# Nanobody mutations at the interface with a PqqD family protein

The target was a PqqD family protein from Betaproteobacteria.

Target sequence: MKVSIPDSVLSTELHDEGVLLNLETGEYFGLDGVGMEMWKLLRANGDVGAARAALLEQYDVAEDVLAKDLDELIAKLAERKLLVVADE

Starting nanobody (binder), numbered sequentially: QVQLQESGGGLVQAGGSLRLSCAASGSTSRILIYGWYRQAPGKEREQVAGIIGDEPTFYADSVKGRFTISRDNDTVYLQMNSLKPEDTAVYYCAAFRLEGGLFPAIIPYWGQGTQVTVSS

Predicted structure:
Amino acid sequence: MKVSIPDSVLSTELHDEGVLLNLETGEYFGLDGVGMEMWKLLRANGDVGAARAALLEQYDVAEDVLAKDLDELIAKLAERKLLVVADE
Amino acid sequence: QVQLQESGGGLVQAGGSLRLSCAASGSTSRILIYGWYRQAPGKEREQVAGIIGDEPTFYADSVKGRFTISRDNDTVYLQMNSLKPEDTAVYYCAAFRLEGGLFPAIIPYWGQGTQVTVSS
């Protein structure tokens, strides 16, 4: 599964927390440290499978728990137009 | 808890300038977003300007080029130039604090407002 981040999405980070803003919607979306790391990996690498693999190397967490959390993040971001889900 | 205190409002002639200040106190460490809003009589409150961290992110079309939002630590400013009678309103400072875990909620806090009156 591939994702992309629109050019209209701004981000900022303070003390391991972050905020995303879509300039087209004007809405803010908050992320904690883990959520911000997930977003950065999705931004850097549009392949969700590669992002999941990188997260599993960083965090001591069960793969199914991480996959669920990552899928939930992707769904919430897509709902807010903060990322776009694409077919290969 | 977060307390916001606005200052700098008043009466000014059209074409004049005012600088609003907003001092935030209390649990300010997780505040990443500030904004200025205004409400004229009989109208809904509208966002005038927004800032995330130190970066301005929003200006209403009606104020672009005339108003500037900025931040210095826990104090947020709105520089208002070339004021027009239609800028007359109560101006509110807002702070948006992150609360909670993985997907923190963004919780708004509001000041009591400061009146800006622009005479023609």
């Amino acid at each position: 599964m591939k994702v992309s981040i629109p050019d209209s999405v701004l981000s900022t980070e303070l003390h391991d927390e972050g905020v995303l803003l879509n300039l087209e919607t004007g809405e803010y979306f908050g992320l904690d440290g883990v959520g911000m790391e997930m977003w950065k990996l999705l931004r850097a690498n549009g392949d969700v499978g590669a992002a999941r693999a990188a997260l599993l190397e960083q965090y001591d967490v069960a793969e199914d728990v991480l996959a669920k959390d990552l899928d939930e993040l992707i769904a919430k971001l897509a709902e807010r137009k903060l990322l776009v889900v694409a077919d290969e | 808890q977060v307390q916001l205190q606005e200052s700098g409002g008043g009466l000014v002639q059209a074409g004049g300038s005012l600088r609003l200040s907003c001092a935030a106190s209390g649990s300010t460490s997780r505040i990443l977003i500030y904004g200025w809003y205004r409400q004229a009589p009989g109208k809904e409150r509208e966002q005038v300007a927004g800032i995330i961290g130190d970066e301005p992110t929003f200006y209403a079309d009606s104020v672009k080029g005339r108003f500037t939002i900025s931040r210095d630590n826990d104090t947020v400013y709105l520089q208002m130039n070339s004021l027009k009678p239609e800028d007359t309103a109560v101006y509110y400072c807002a702070a948006f604090r992150l609360e909670g875990g993985l997907f923190p909620a963004i919780i708004p806090y509001w000041g009591q407002g400061t009146q800006v009156t622009v005479s023609s």

The structures and binding effects reported here, however plausible, were computed and not measured.

## p.Leu32Arg and p.Ile106Pro

Binder Leu32 (CDR1) became arginine and Ile106 (CDR3) became proline. Their original contacts were unknown because the starting design could not be placed reliably. According to the structural model, the pair increased binding, and this mutant became the baseline. Arg32 lay against target Leu14 and Glu17, forming a salt bridge with the latter, while Pro106 rested on target Tyr28 and Phe29. Charge pairing and a stiffer CDR3 may both have helped.

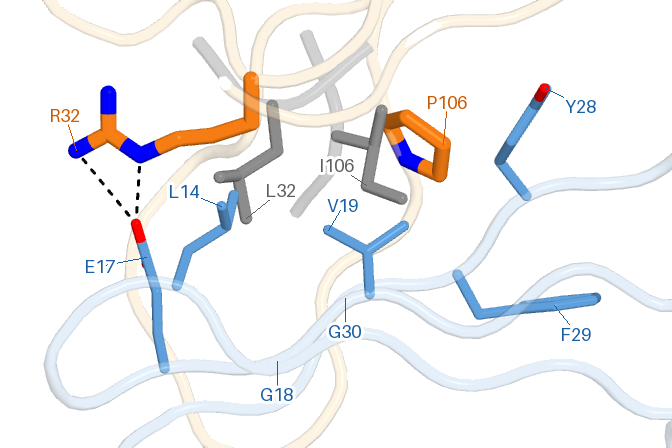
Binder p.Leu32Arg and p.Ile106Pro near target Leu14, Glu17, Tyr28 and Phe29, with old side chains gray, new ones orange and target residues blue. Here and below, any dashes link polar atoms that lie close in one sampled model; a bond that most other predictions lack is treated as absent in the text.

## p.Glu55Ala and p.Phe103Tyr

Binder Glu55 (CDR2), which had no persistent contact, became alanine. Phe103 (CDR3), seated among target Phe29, Leu31, Leu73, Lys76, Leu77, Arg80 and Leu82, became tyrosine. Relative to the baseline, these mutations greatly weakened the predicted association and were discarded. No reliable binding mode remained. The largely nonpolar pocket may not have accommodated a hydroxyl group, although neither mutation was tested alone.

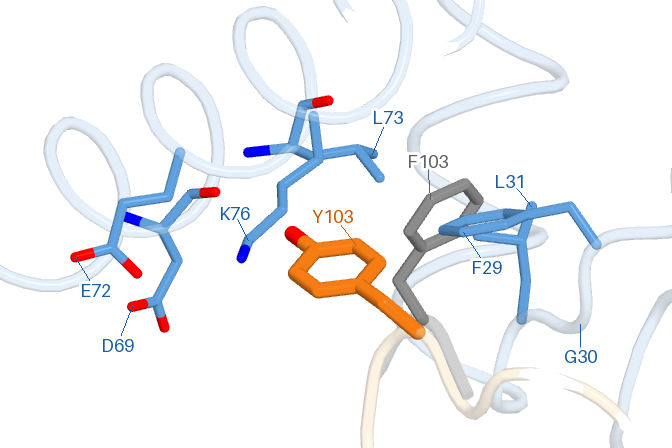
Binder p.Phe103Tyr near target Phe29, Leu31, Leu73 and Lys76.

## p.Pro56Thr and p.Phe58His

In binder CDR2, Pro56 made no lasting contact and Phe58 touched target Leu21 and Leu23. They became threonine and histidine, respectively. The predicted result of taking on both was an improvement in binding, and they entered the baseline. Thr56 reached target Thr12, while His58 packed against Leu21 and Tyr28 and hydrogen-bonded to the tyrosine. Histidine offers a flat ring with polar nitrogens, which plausibly suited this site, but Thr56 could equally have contributed.

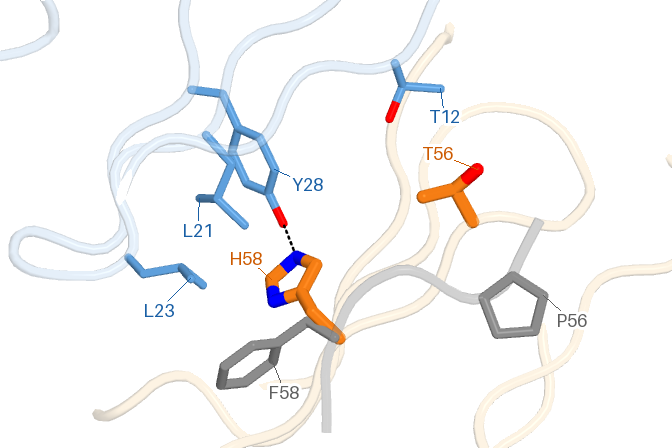
Binder p.Phe58His and p.Pro56Thr with target Thr12, Leu21, Leu23 and Tyr28.

## p.Leu98Gly and p.Phe103Leu

In binder CDR3, Leu98, which touched target Gly30, became glycine, and Phe103, which contacted target Phe29, Leu73 and Lys76, became leucine. When both were applied, computed binding went down sharply, and the baseline was kept. The nanobody no longer had a well-defined position. Both mutations removed nonpolar surface, so either could have been responsible.

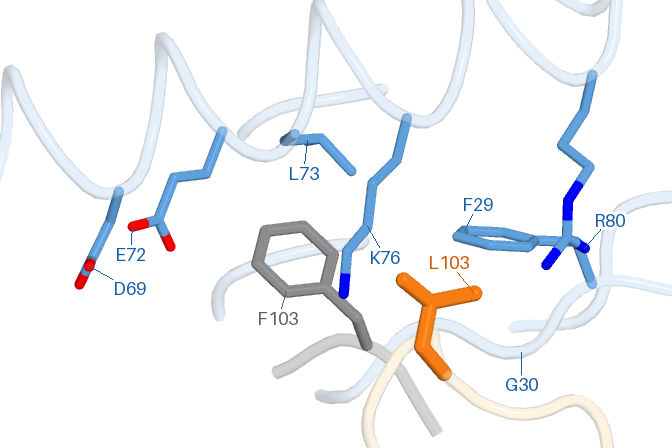
Binder p.Phe103Leu, laid onto the earlier design's pose, near target Phe29, Leu73 and Lys76.

## p.Arg32His

Histidine replaced binder Arg32, which contacted target Leu14 and formed the salt bridge with Glu17. After this mutation, the predicted affinity was about the same, and arginine was retained. His32 still touched Leu14 and hydrogen-bonded to Glu17, while binder His58 gained contact with target Leu23. A polar partner for Glu17 apparently sufficed here, even without a full charge.

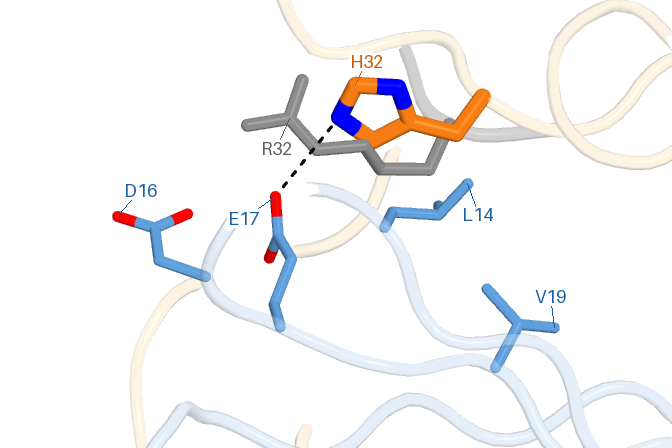
Binder p.Arg32His beside target Leu14 and Glu17.

## p.Leu98Gly

Binder Leu98, lying against target Gly30, was changed to glycine alone. This mutant's affinity was estimated to be far lower than that of the baseline, and it was dropped. It could not be docked with confidence, showing that this mutation was damaging even with Phe103 intact. Glycine probably removed useful packing and left CDR3 too flexible.

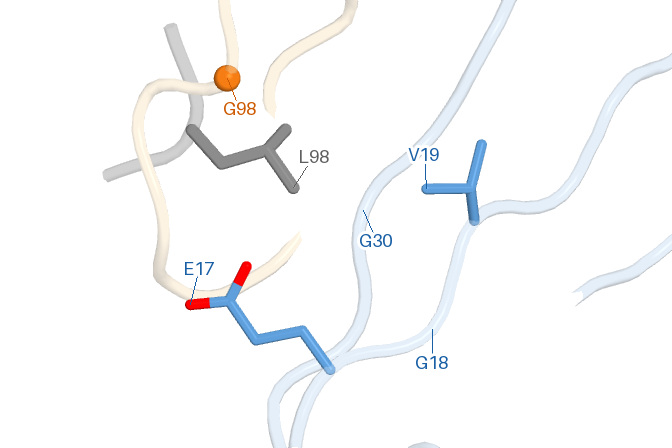
Binder p.Leu98Gly near target Glu17, Val19 and Gly30.

## p.Arg30Lys and p.His58Leu

Binder Arg30 (CDR1), salt-bridged to target Glu17, became lysine. His58, which touched target Leu21 and hydrogen-bonded to Tyr28, became leucine. The structural model indicated that the pair greatly decreased binding, and neither mutation was kept. Lys30 made no stable contact despite its positive charge, and Leu58 packed against Leu21 and Tyr28 without a hydrogen bond. Losing arginine's longer reach, histidine's polarity or both could explain the decline.

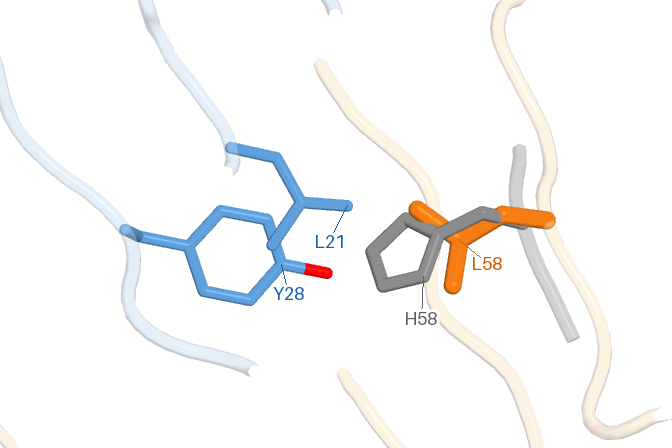
Binder p.His58Leu beside target Leu21 and Tyr28.

## p.Pro104Ser

Serine replaced binder Pro104 (CDR3), which touched target Gly30 and Leu31 and shared a backbone hydrogen bond with Gly30. Relative to the baseline, the mutation greatly strengthened the predicted association and was carried forward. Ser104 kept the hydrogen bond but not the packing. Binder Leu98, Leu102 and Ala105 gained contacts with target Val19, Gly35 and Phe29, respectively, while Arg32 lost its packing against Glu17 but kept the salt bridge. Removing the proline ring probably let the surrounding loop settle more closely onto the target.

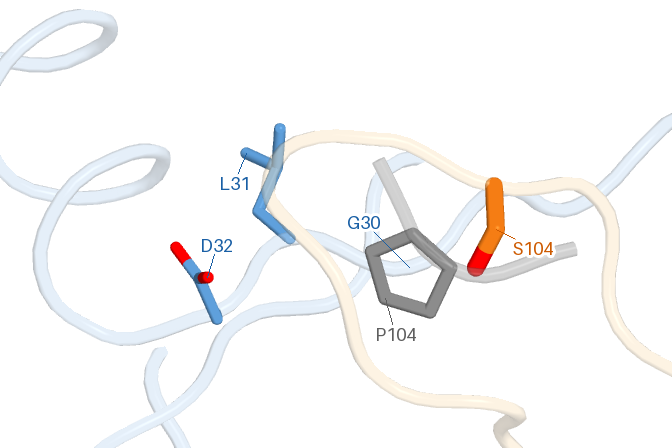
Binder p.Pro104Ser beside target Gly30, Leu31 and Asp32.

## p.Gly101Asn

Binder Gly101 (CDR3), whose backbone was hydrogen-bonded to that of target Asp32, became asparagine. Were the binder to adopt this mutation, essentially no change in binding would be expected, so glycine stayed. The hydrogen bond persisted, although binder Leu102 lost contact with target Asp69. A main-chain interaction presumably gained little from the added side chain.

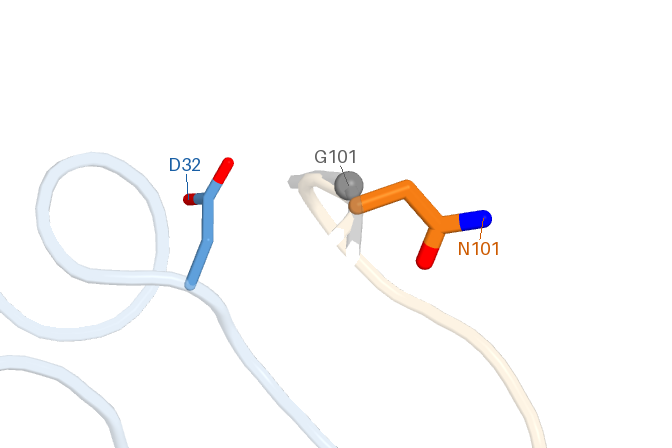
Binder p.Gly101Asn beside target Asp32.

## p.Ser104Ala

Alanine replaced binder Ser104, whose only contact was the backbone hydrogen bond with target Gly30. With this mutation applied, computed binding stayed roughly flat, and serine was retained. Ala104 made the same bond. The hydroxyl therefore seemed dispensable, supporting the idea that the earlier gain came from removing proline.

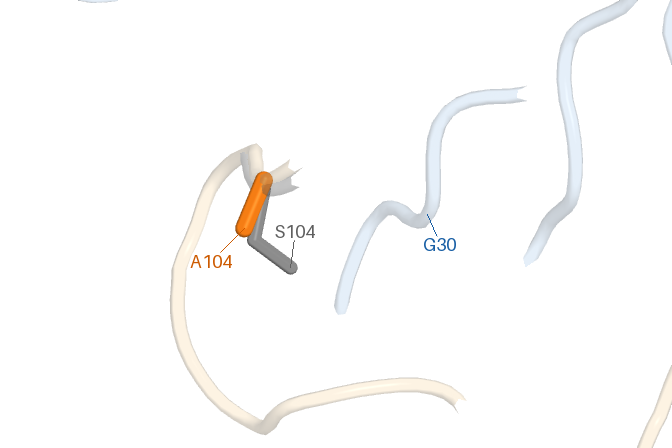
Binder p.Ser104Ala beside target Gly30.

## p.Ser104Thr

Binder Ser104, paired through its backbone with target Gly30, was next changed to the branched threonine. The predicted affinity afterwards was much the same, and the baseline stood. The backbone bond survived, although binder Ile52 lost contact with target Leu14, as did Ala105 with target Phe29. Position 104 appeared to accept several small side chains.

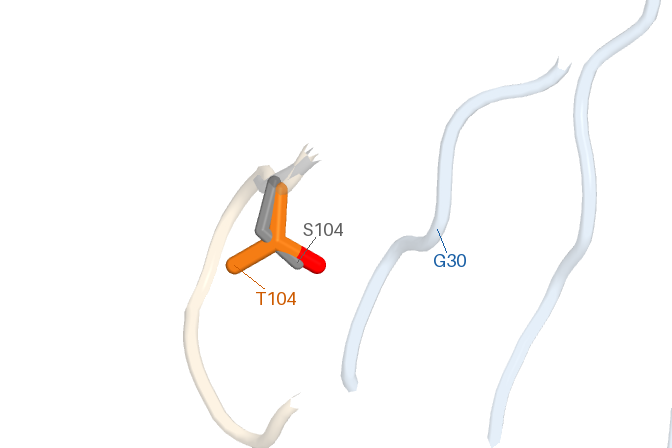
Binder p.Ser104Thr beside target Gly30.

## p.Pro106Ile

Binder Pro106, resting on target Tyr28, was reverted to isoleucine. The mutant's affinity was estimated to be lower than that of the baseline, so proline remained. Ile106 touched target Tyr28, Phe29 and Gly30 and formed a backbone hydrogen bond with Tyr28, while binder Leu102 lost target Asp69. The richer local contacts did not explain the decline. Proline may have held the loop in a favorable shape here, unlike at position 104.

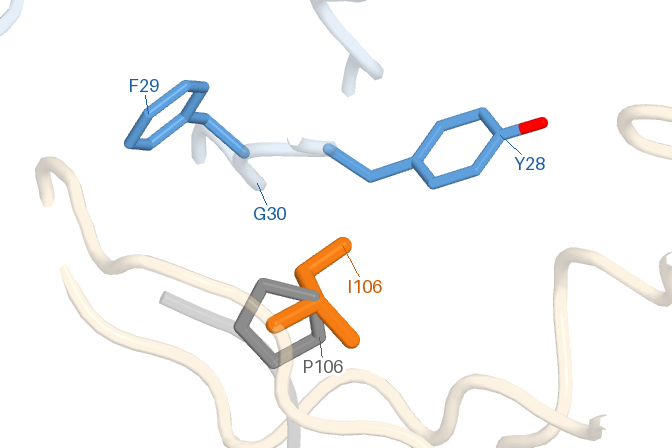
Binder p.Pro106Ile against target Tyr28, Phe29 and Gly30.

## p.Gly101Asn and p.Phe103Lys

Binder Gly101, backbone-bonded to target Asp32, became asparagine, and Phe103, in the pocket between target Phe29 and the helix bearing Leu73 and Leu77, became lysine. According to the structural model, binding decreased greatly, and the mutant was set aside. Lys103 found no consistent partner, and the backbones of binder Asn101 and Leu102 shifted to bond with target Gly30. Binder Arg30 also lost its salt bridge. Because p.Gly101Asn alone had been neutral, lysine was the likely cause, its charge being ill suited to a nonpolar pocket bordered by target Lys76 and Arg80.

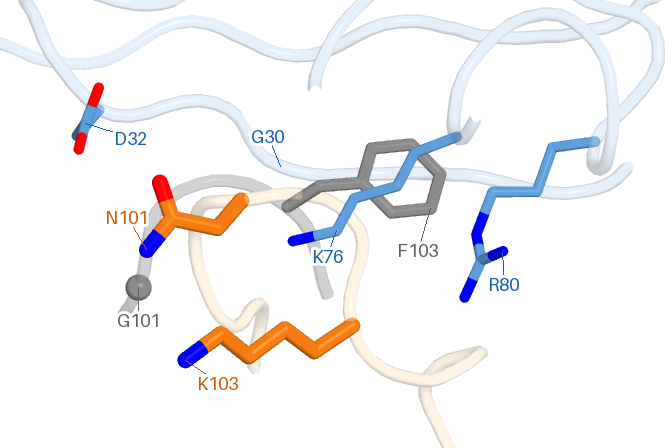
Binder p.Phe103Lys and p.Gly101Asn near target Gly30, Asp32, Lys76 and Arg80, with the old binder laid onto the new pose.

## p.His58Ile and p.Pro106Trp

Binder His58, which touched target Leu21 and hydrogen-bonded to Tyr28, became isoleucine, and Pro106, also on Tyr28, became tryptophan. Compared with the baseline, the pair markedly weakened the modelled association and was not adopted. Ile58 retained only Leu21, whereas Trp106 covered target Tyr28, Phe29 and Gly30 and bonded to the Tyr28 backbone. Binder Tyr37 reached target Gly26, but binder Arg30, Ile33 and Thr56 lost contacts with Glu17, Val19 and Thr12, respectively. The nanobody seemed to have shifted, perhaps through added bulk, the missing histidine bond or both.

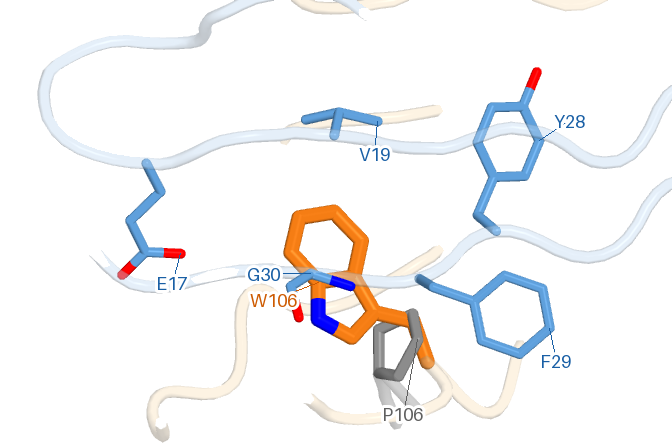
Binder p.Pro106Trp near target Tyr28, Phe29 and Gly30.

## p.Leu98Pro and p.Ser104Ala

Binder Leu98, now packed against target Glu17 and Val19, became proline, and Ser104, backbone-bonded to target Gly30, became alanine. The expected result of taking on both was a loss of binding, so the baseline was unchanged. Ala104 kept its bond, but Pro98 made no sustained contact. Binder Arg30 and Ile52 lost target Glu17 and Thr12, respectively, while framework Tyr37 and Gln47 met target Gly26. Since p.Ser104Ala alone had been neutral, losing leucine probably accounted for the decline, as with glycine at this position.

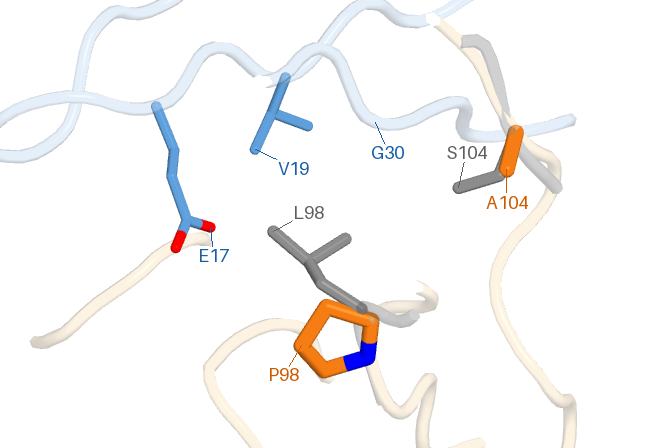
Binder p.Leu98Pro and p.Ser104Ala near target Glu17, Val19 and Gly30.

## p.Phe103His

Histidine replaced binder Phe103 in the pocket lined by target Phe29, Leu31, Leu73, Lys76, Leu77, Arg80 and Leu82. When it was applied, predicted binding went down, and phenylalanine was kept. His103 reached only Phe29, Leu73 and Lys76, and binder Ala105 lost contact with Phe29. The smaller, more polar ring probably filled the pocket less well.

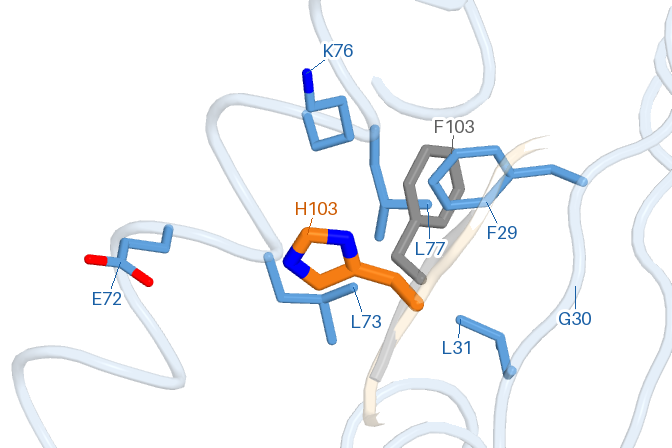
Binder p.Phe103His among target Phe29, Leu31, Leu73, Lys76 and Leu77.

## p.Ile33Met and p.Leu102Asn

Binder Ile33 (CDR1), lying on target Val19 and Tyr28, became methionine. Leu102 (CDR3), which touched target Val34, Gly35 and Asp69 and hydrogen-bonded through its backbone to Asp32, became asparagine. After these mutations, the computed affinity was far lower, and both were discarded. Met33 preserved its contacts, whereas Asn102 lost the packing and part of the hydrogen bonding to Asp32. Binder Leu98 also left target Val19, while Tyr37 and Gln47 approached target Gly26. This pointed to the polar residue at position 102, although a contribution from methionine could not be excluded.

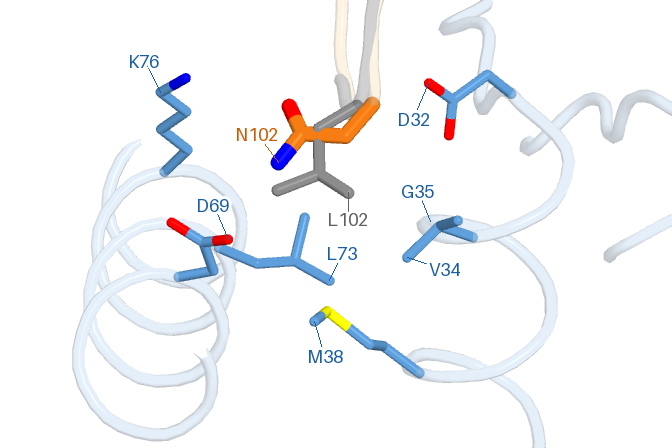
Binder p.Leu102Asn near target Asp32, Val34, Gly35 and Asp69.

## Resulting design and target preferences

The best design was the p.Pro104Ser mutant, which also carried p.Leu32Arg, p.Pro56Thr, p.Phe58His and p.Ile106Pro. It had a confidently modelled interface and far better predicted binding than the starting nanobody.

Its sequence was: QVQLQESGGGLVQAGGSLRLSCAASGSTSRIRIYGWYRQAPGKEREQVAGIIGDETTHYADSVKGRFTISRDNDTVYLQMNSLKPEDTAVYYCAAFRLEGGLFSAPIPYWGQGTQVTVSS

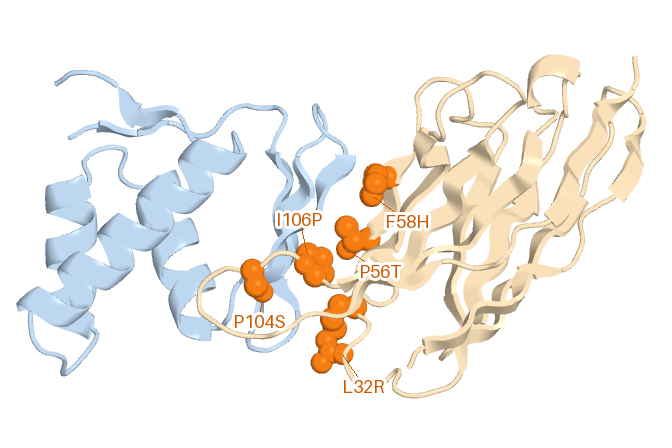
The whole final complex, with the target pale blue, the binder pale orange and side chains differing from the start shown as orange spheres.

The predictions favored a CDR3 whose backbone paired with target Gly30 and Asp32 and whose nonpolar side chains anchored it: Phe103 in the pocket around target Phe29, Leu73 and Leu77, Leu98 on target Val19, and probably Leu102 by target Val34. Binder position 104 suited serine, alanine or threonine, position 106 suited proline, and position 101 accepted glycine or asparagine.

Target Glu17 was best met by binder Arg30, with arginine or histidine at position 32. Around target Tyr28, the favored arrangement combined packing from binder Ile33, Ile52 and Phe96 with hydrogen bonds from Gln47 and His58, while Thr56 touched target Thr12. Support for these choices, apart from the comparison at position 32, came only from paired mutations or modelled contacts.

The predictions argued against proline at binder position 104, glycine or proline at 98, isoleucine at 106, and polar or charged replacements for Phe103. Less certainly, they disfavored aliphatic residues at 58, lysine at 30, asparagine at 102 and tryptophan at 106.